# Substitutions in a minibinder against a DUF4402 protein

The target was a DUF4402 domain-containing protein from *Pseudoalteromonas*.

Target sequence: MKALFVFLGLFCSWCSQANIIHNADLSFGTIIVADPSVASSVVVSPGGGTSSSGSIHVIKKGHPAELLLESFPAGVYLNISTDLLNDQLAHSNLITAGKLSVTKLHHPARVFTDRDGRARLLIGGTLQSQASAALYVDGQYATTVSIEVSY

Starting binder sequence: QQEPGPNPNTLRYEAQASVFIFQGKELIAVLKDGSLSPEERERRLAEIAKRLEAEADRRMAARAQQ

Predicted starting complex, target first:
Amino acid sequence: MKALFVFLGLFCSWCSQANIIHNADLSFGTIIVADPSVASSVVVSPGGGTSSSGSIHVIKKGHPAELLLESFPAGVYLNISTDLLNDQLAHSNLITAGKLSVTKLHHPARVFTDRDGRARLLIGGTLQSQASAALYVDGQYATTVSIEVSY
Amino acid sequence: QQEPGPNPNTLRYEAQASVFIFQGKELIAVLKDGSLSPEERERRLAEIAKRLEAEADRRMAARAQQ
């Protein structure tokens, strides 16, 4: 007589872990600086839209950074913290003096996860130019934003 | 790029914040030209903006290949 013992092996190695999926970086778009001696700004809202002040003319709109937050606990608040390791943007090819900075990041302090443990995080920002007699070198300027998601 | 945070319920991620800049002498000349009608000014601004946007796209594509 065969004794039937069914061994149920549980694959615990496949448990989902919280993850951040990058869909977009923060872009202030493509701009013209008409007069570098005028302190000027660009604002990208987390809901979309690009606006400017001073002597900046926007020729291509920017967009917020977009992160998809997945496999978190369902139905909870996730705390969002951001930091600018270096608030000054640097030209991609040349050493430049600090004339451009991100002065603020625009995002909610927390986001709520849905029943599947997912949330969407949009991060806008304010770009500020320092008044200067020097012309900008054409090209891309960038910096790094650190995002922390905790629960 | 995703990293574990300083404790078990924390995740960190690093993203880029960027802008593309032209020091646009041509656009400035149109903006300062008091002889243009509003319609002609808008037409010239749109033409310049389209050209500069295409130039920015070309430069960004070329840099991504380096």

All structures and binding outcomes described here were computed rather than measured.

## R12I, L27R and A56V

In the starting binder, R12 formed a salt bridge with target E148, L27 rested against target I32, and A56 grazed target T30. Substituting all three left predicted affinity about the same, so the start remained the baseline.

I12 still touched E148 without the charge pairing, R27 traded the I32 contact for a hydrogen bond to the target's V33 backbone, and V56 only brushed target I59. The salt bridge may have been dispensable, although opposing effects could have cancelled.

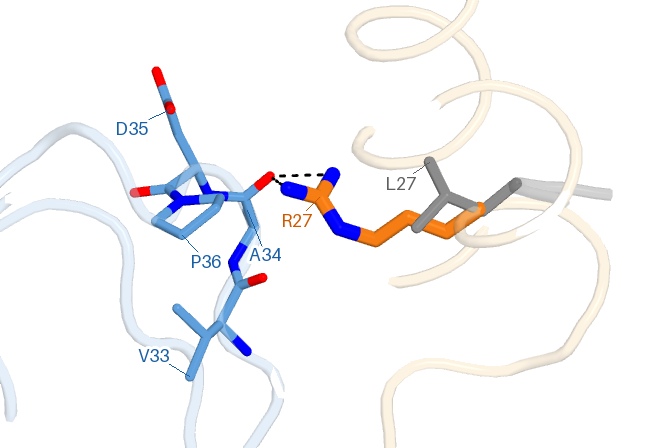
L27R is overlaid on the new pose, with the old side chain gray, the new one orange, and target V33, A34, D35 and P36 blue. Only one of the repeated predictions is pictured each time, with dashes for its possible hydrogen bonds; the discussion ignores those that don't recur across predictions.

## Q2D

Binder Q2 made only glancing contact with target A18 and N19. Aspartate here was predicted to be tolerated, and the baseline stood. D2 had no persistent target contact, and there was probably little to lose.

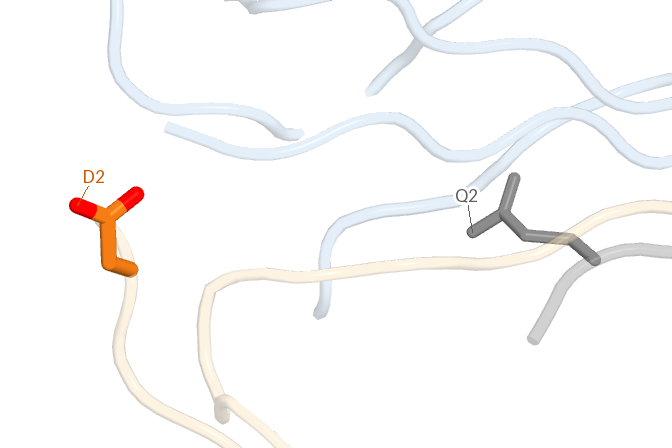
Q2D is overlaid on the new pose, with no target residue near enough to draw.

## E53I

E53, in the binder's second helix, lay just within reach of target I59 and K60. With isoleucine in its place, predicted affinity increased, and this candidate became the baseline.

I53 settled against both residues. A branched hydrocarbon likely suited I59 and the aliphatic stem of K60 better than a carboxylate that had formed no salt bridge.

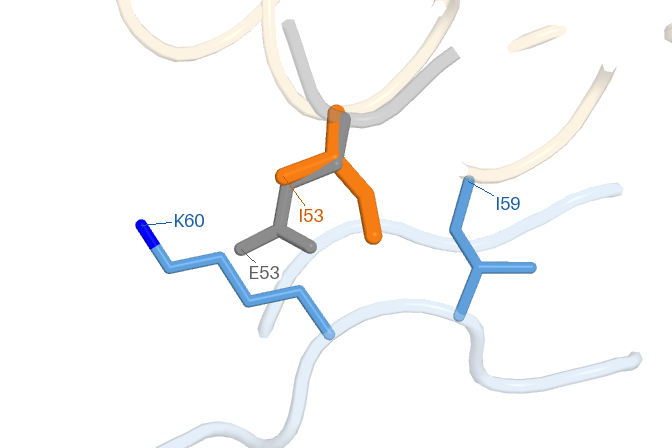
E53I is shown beside target I59 and K60.

## L11H, R12L and E14Q

These substitutions lay in the binder's long interface strand. L11 contacted target A18, N19, I20 and F72, R12 paired with target E148, and E14 touched target T144. The candidate roughly matched the baseline in silico and was not kept.

H11 retained A18, F72 and the backbone hydrogen bond to target V149, while L12 and Q14 still met E148 and T144. Intact strand pairing may explain the tolerance, despite the missing salt bridge.

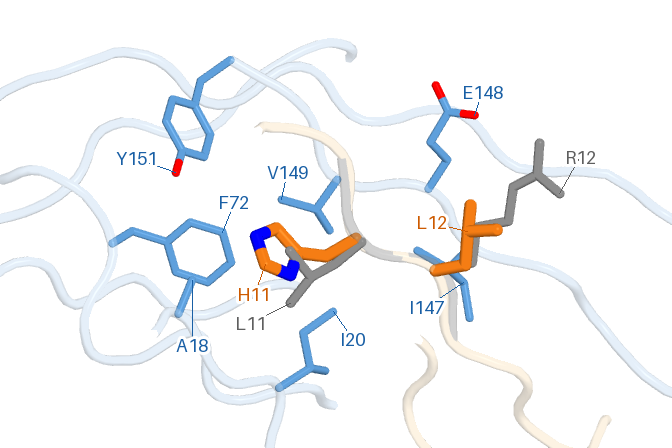
L11H and R12L are shown with target A18, I20, F72, I147, E148, V149 and Y151.

## L11P, Q23A and I53Q

Binder L11 lay against target A18, N19, I20 and F72, and I53 against target I59 and K60. Binder Q23 touched target L135 and hydrogen-bonded to the backbones of target V33 and Y136. Replacing the three weakened the modelled interaction, so the baseline stayed.

P11 contacted only F72 and V149 on the target, and nearby binder N9 lost its hydrogen bonds to target Y151. A23 shed the glutamine's side-chain contacts. Q53 additionally reached target T30, but binder D57 lost its salt bridge to K60. Proline may have distorted the strand's end, though any of the substitutions could have contributed.

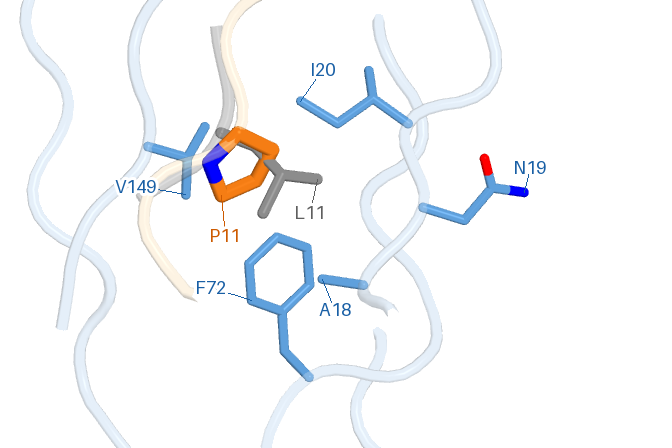
L11P is shown among target A18, N19, I20, F72 and V149.

## A49F

A49, on the binder's second helix, sat against target I59. Phenylalanine was predicted to diminish binding and was not adopted.

F49 reached target I32 as well as I59, but binder I21 lost contact with target L100. The ring was perhaps too bulky for this space and shifted the fit elsewhere.

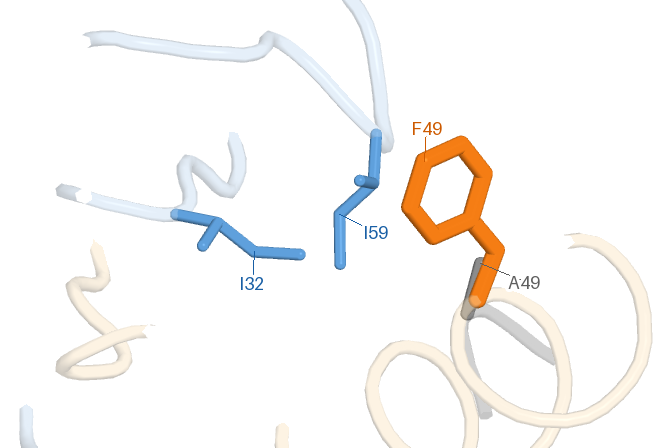
A49F is shown next to target I32 and I59.

## Q23Y

In the loop after the binder's long strand, Q23 hydrogen-bonded to the target backbone at V33 and Y136 and touched L135. The tyrosine candidate underperformed in silico and was set aside.

Y23 lay against target P36, L135 and Y136, and binder G24 gained a backbone hydrogen bond with V33. Those additions apparently did not repay the loss of the amide's hydrogen bonds or the cost of accommodating a ring.

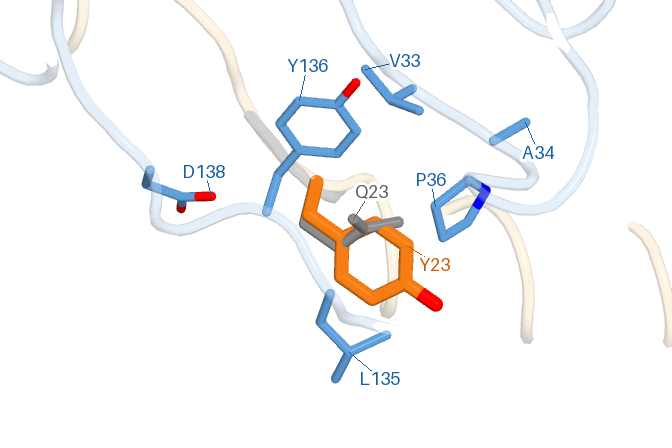
Q23Y is shown with target V33, A34, P36, L135, Y136 and D138.

## T10M, I28L and A49W

Binder T10 touched target E148 and S150, I28 met target A34, and A49 met target I59. Predicted affinity decreased with these substitutions, and none was kept.

M10 had the same partners, L28 extended to target D35 and P36, and W49 contacted target I32 and H57 instead of I59. Binder L52 also lost I59, and binder I21 again lost target L100. The resemblance to A49F suggested crowding at position 49, although tryptophan was not tested alone.

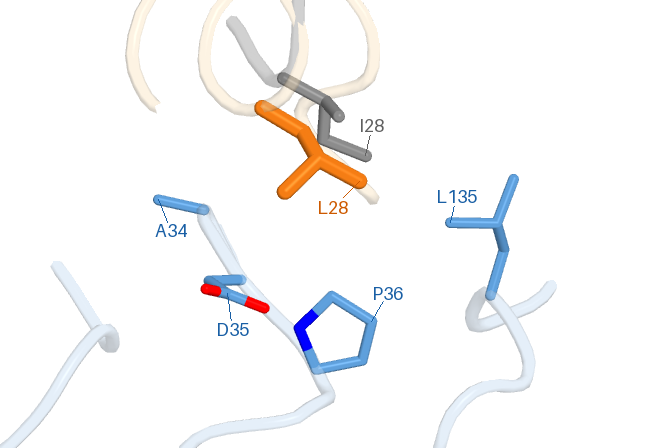
I28L is overlaid on the new pose near target A34, D35, P36 and L135.

## Y13S, S18T and F22Y

Along the binder strand, Y13 contacted target I20, H22 and L67, S18 contacted target Q140 and A142, and F22 contacted target T30 and D138. Together the substitutions were predicted to be damaging, leaving the baseline unchanged.

S13 hydrogen-bonded to H22 but no longer reached L67, and T18 lost A142. Y22 lost T30 and the backbone hydrogen bond to target V33. Reduced hydrophobic coverage and looser strand pairing were both plausible causes.

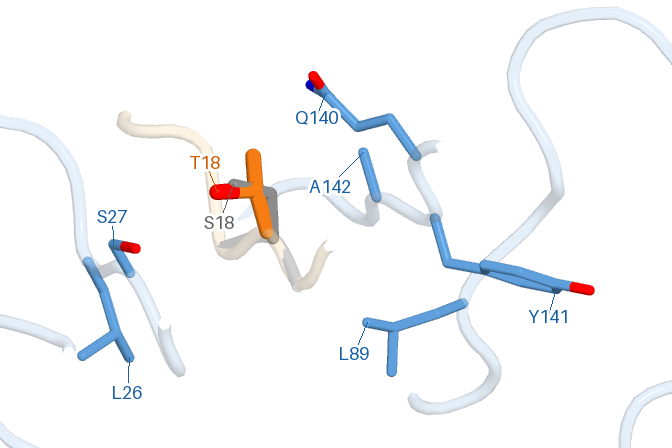
S18T is shown with target L26, S27, L89, Q140, Y141 and A142.

## F20T

Binder F20 spanned target T30, G139 and Q140, while its backbone paired with target G29 and I31. The modelled interaction got weaker with threonine, so phenylalanine stayed.

T20 preserved the pairing, but its side chain reached only T30. A new hydrogen bond from binder S18 to Q140 did not compensate, suggesting that the ring's broad surface mattered.

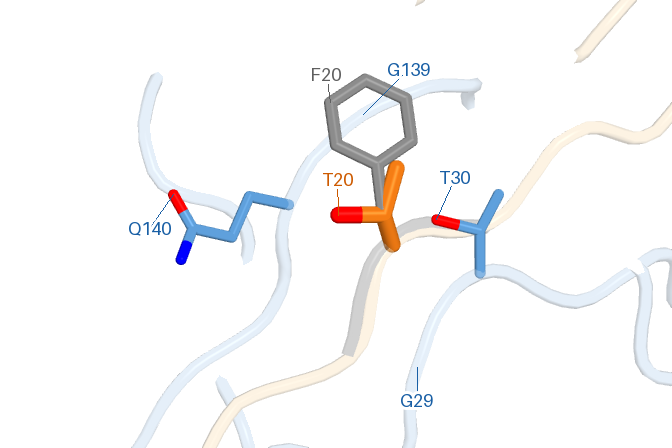
F20T is shown beside target G29, T30, G139 and Q140.

## A15L, Q16K and L52D

Binder A15 paired through its backbone with target V145, Q16 touched target D25 and A142, and L52 leaned on target I32 and I59. This candidate underperformed the baseline in silico and was dropped.

L15 gained contacts with target A65, I123, V145 and I147. However, K16 lost A142 and the backbone hydrogen bond to D25, and D52 made no lasting target contact. A charge facing two isoleucines was a likely liability, but its effect was not isolated.

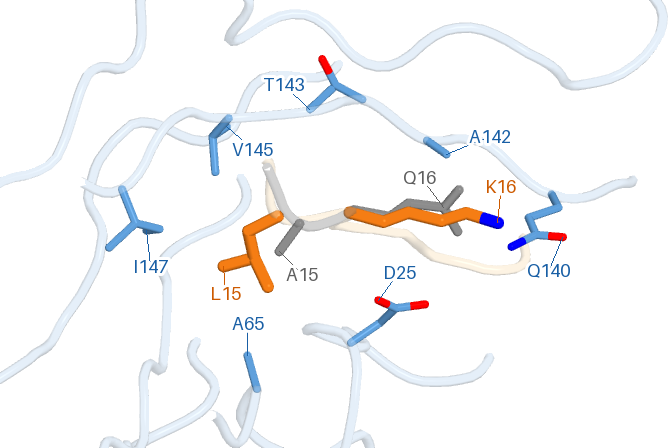
A15L and Q16K are shown with target D25, A65, Q140, A142, T143, V145 and I147.

## A17V, F22S and D57T

Binder A17 touched target L26, F22 lay against target T30 and D138, and D57 formed a salt bridge with target K60. The combination lowered predicted affinity and was not carried forward.

V17 added target F28 and V145, but S22 kept only its backbone pairing with target I31, and T57 had no stable partner. Losing the ring and the charge pair may have outweighed the added contact, or valine may itself have crowded the strand.

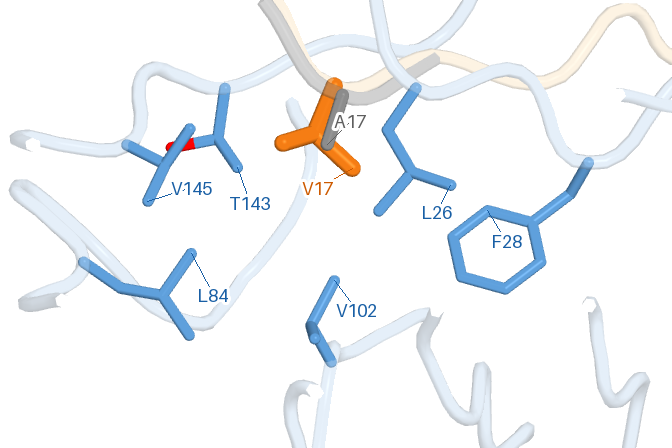
A17V is shown among target L26, F28, L84, V102, T143 and V145.

## R12K

Binder R12, the salt-bridge partner of target E148, was changed alone to lysine. Predicted binding was essentially unchanged, and the baseline kept arginine.

K12 touched E148 without forming the bridge. As with the isoleucine and leucine candidates, this suggested that the charge pair contributed little.

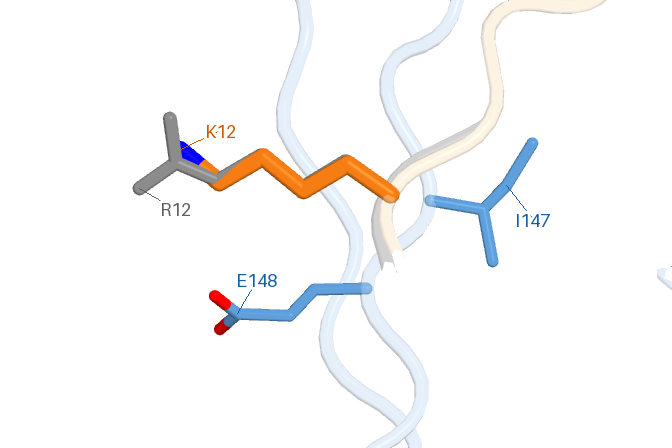
R12K is shown next to target I147 and E148.

## Q2Y, Y13M and Q23E

In the baseline model, binder Q2 hydrogen-bonded to target N19 and the I20 backbone. Y13 covered target I20, H22 and L67, while Q23 engaged target V33, L135 and Y136. Predicted affinity increased greatly with these substitutions, making this the new baseline.

Y2 touched N19 and hydrogen-bonded to the target's A18 backbone. M13 kept the tyrosine's partners and added side-chain contact with target I147, perhaps through its flexibility. E23 retained only a backbone hydrogen bond to target D138 and placed a like charge near it. The contacts did not readily explain so large a gain, and no single substitution could be credited.

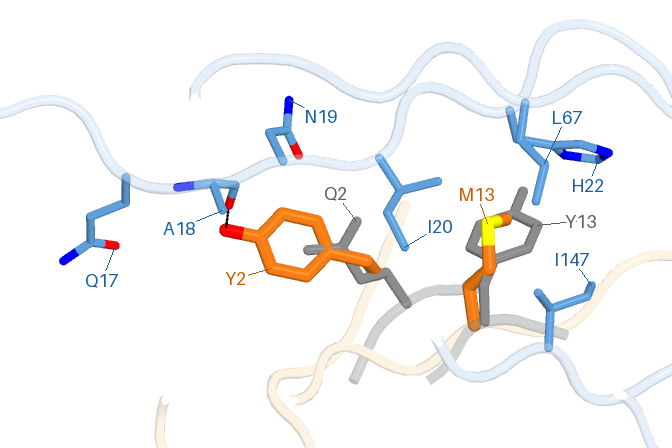
Y13M and Q2Y are shown with target Q17, A18, N19, I20, H22, L67 and I147.

## Y2M

Binder Y2, which contacted target A18 and N19, was replaced with methionine. The modelled interaction held about steady, and tyrosine stayed in the baseline.

M2 made no consistent target contact, so the preceding gain probably did not depend on the tyrosine's contacts.

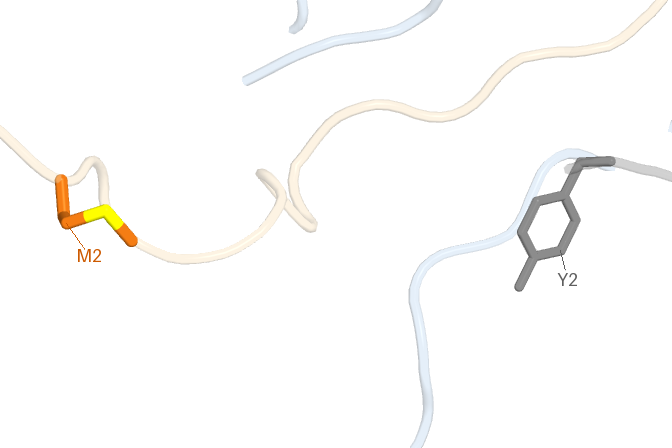
Y2M is overlaid on the new pose, with no target residue close enough to show.

## M13Y, L27Y and R63L

Binder M13 contacted target I20, H22, L67 and I147, and L27 touched target I32. R63 met target S92 and hydrogen-bonded to target N93. These substitutions were predicted to boost binding, and the candidate became the baseline.

The restored Y13 covered I20, H22 and L67. Y27 kept I32 and extended to target H57 and I59, while L63 lay against S92 and target Q140. Broader nonpolar contact from the helices was a plausible reason, though the substitutions were not separated.

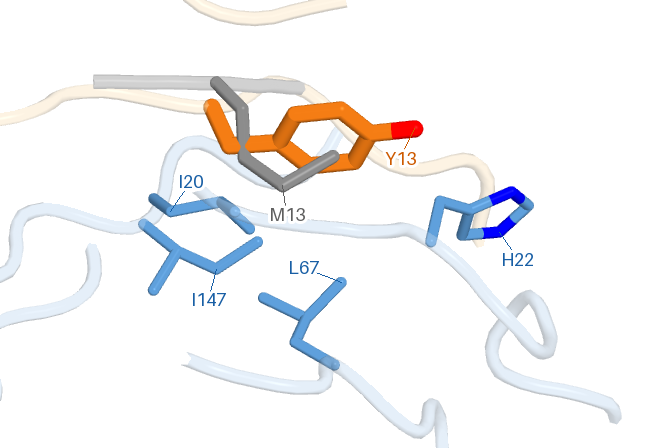
M13Y is shown beside target I20, H22, L67 and I147.

## The resulting design and what the predictions favored

That candidate was the best overall and far outperformed the start in silico, carrying Q2Y, Q23E, L27Y, E53I and R63L.

Final binder sequence: QYEPGPNPNTLRYEAQASVFIFEGKEYIAVLKDGSLSPEERERRLAEIAKRLIAEADRRMAALAQQ

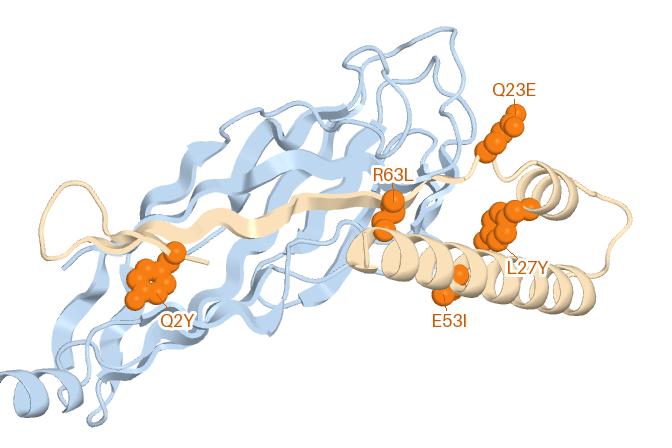
The final complex is shown with the target pale blue, the binder pale orange, and side chains that differ from the start as orange spheres.

The confidently predicted interface centered on binder residues 9–22, whose backbone paired with target segments 26–31 and 139–151. Along this stretch, the predictions favored a large hydrophobic residue at 13 (tyrosine or methionine) and phenylalanine at 20, and probably at 22. Binder V19 and I21 met hydrophobic target residues but were never varied. Positions 2 and 12 were permissive.

On the binder's helices, the predictions favored nonpolar coverage around target I32 and I59, with isoleucine at 53 and a small residue at 49. Support for Y27, L63 and the D57 salt bridge to target K60 came only from combined substitutions. Binder position 23 accommodated glutamine or, in combination, glutamate.

The predictions argued most directly against a bulky ring at binder position 49, tyrosine at 23 and threonine at 20. Less certainly, they disfavored proline at 11, serine at 13 or 22, and aspartate at 52. Larger side chains at 15 and 17 added contacts but appeared only in candidates with weaker predicted binding, so extra contact alone was a poor guide.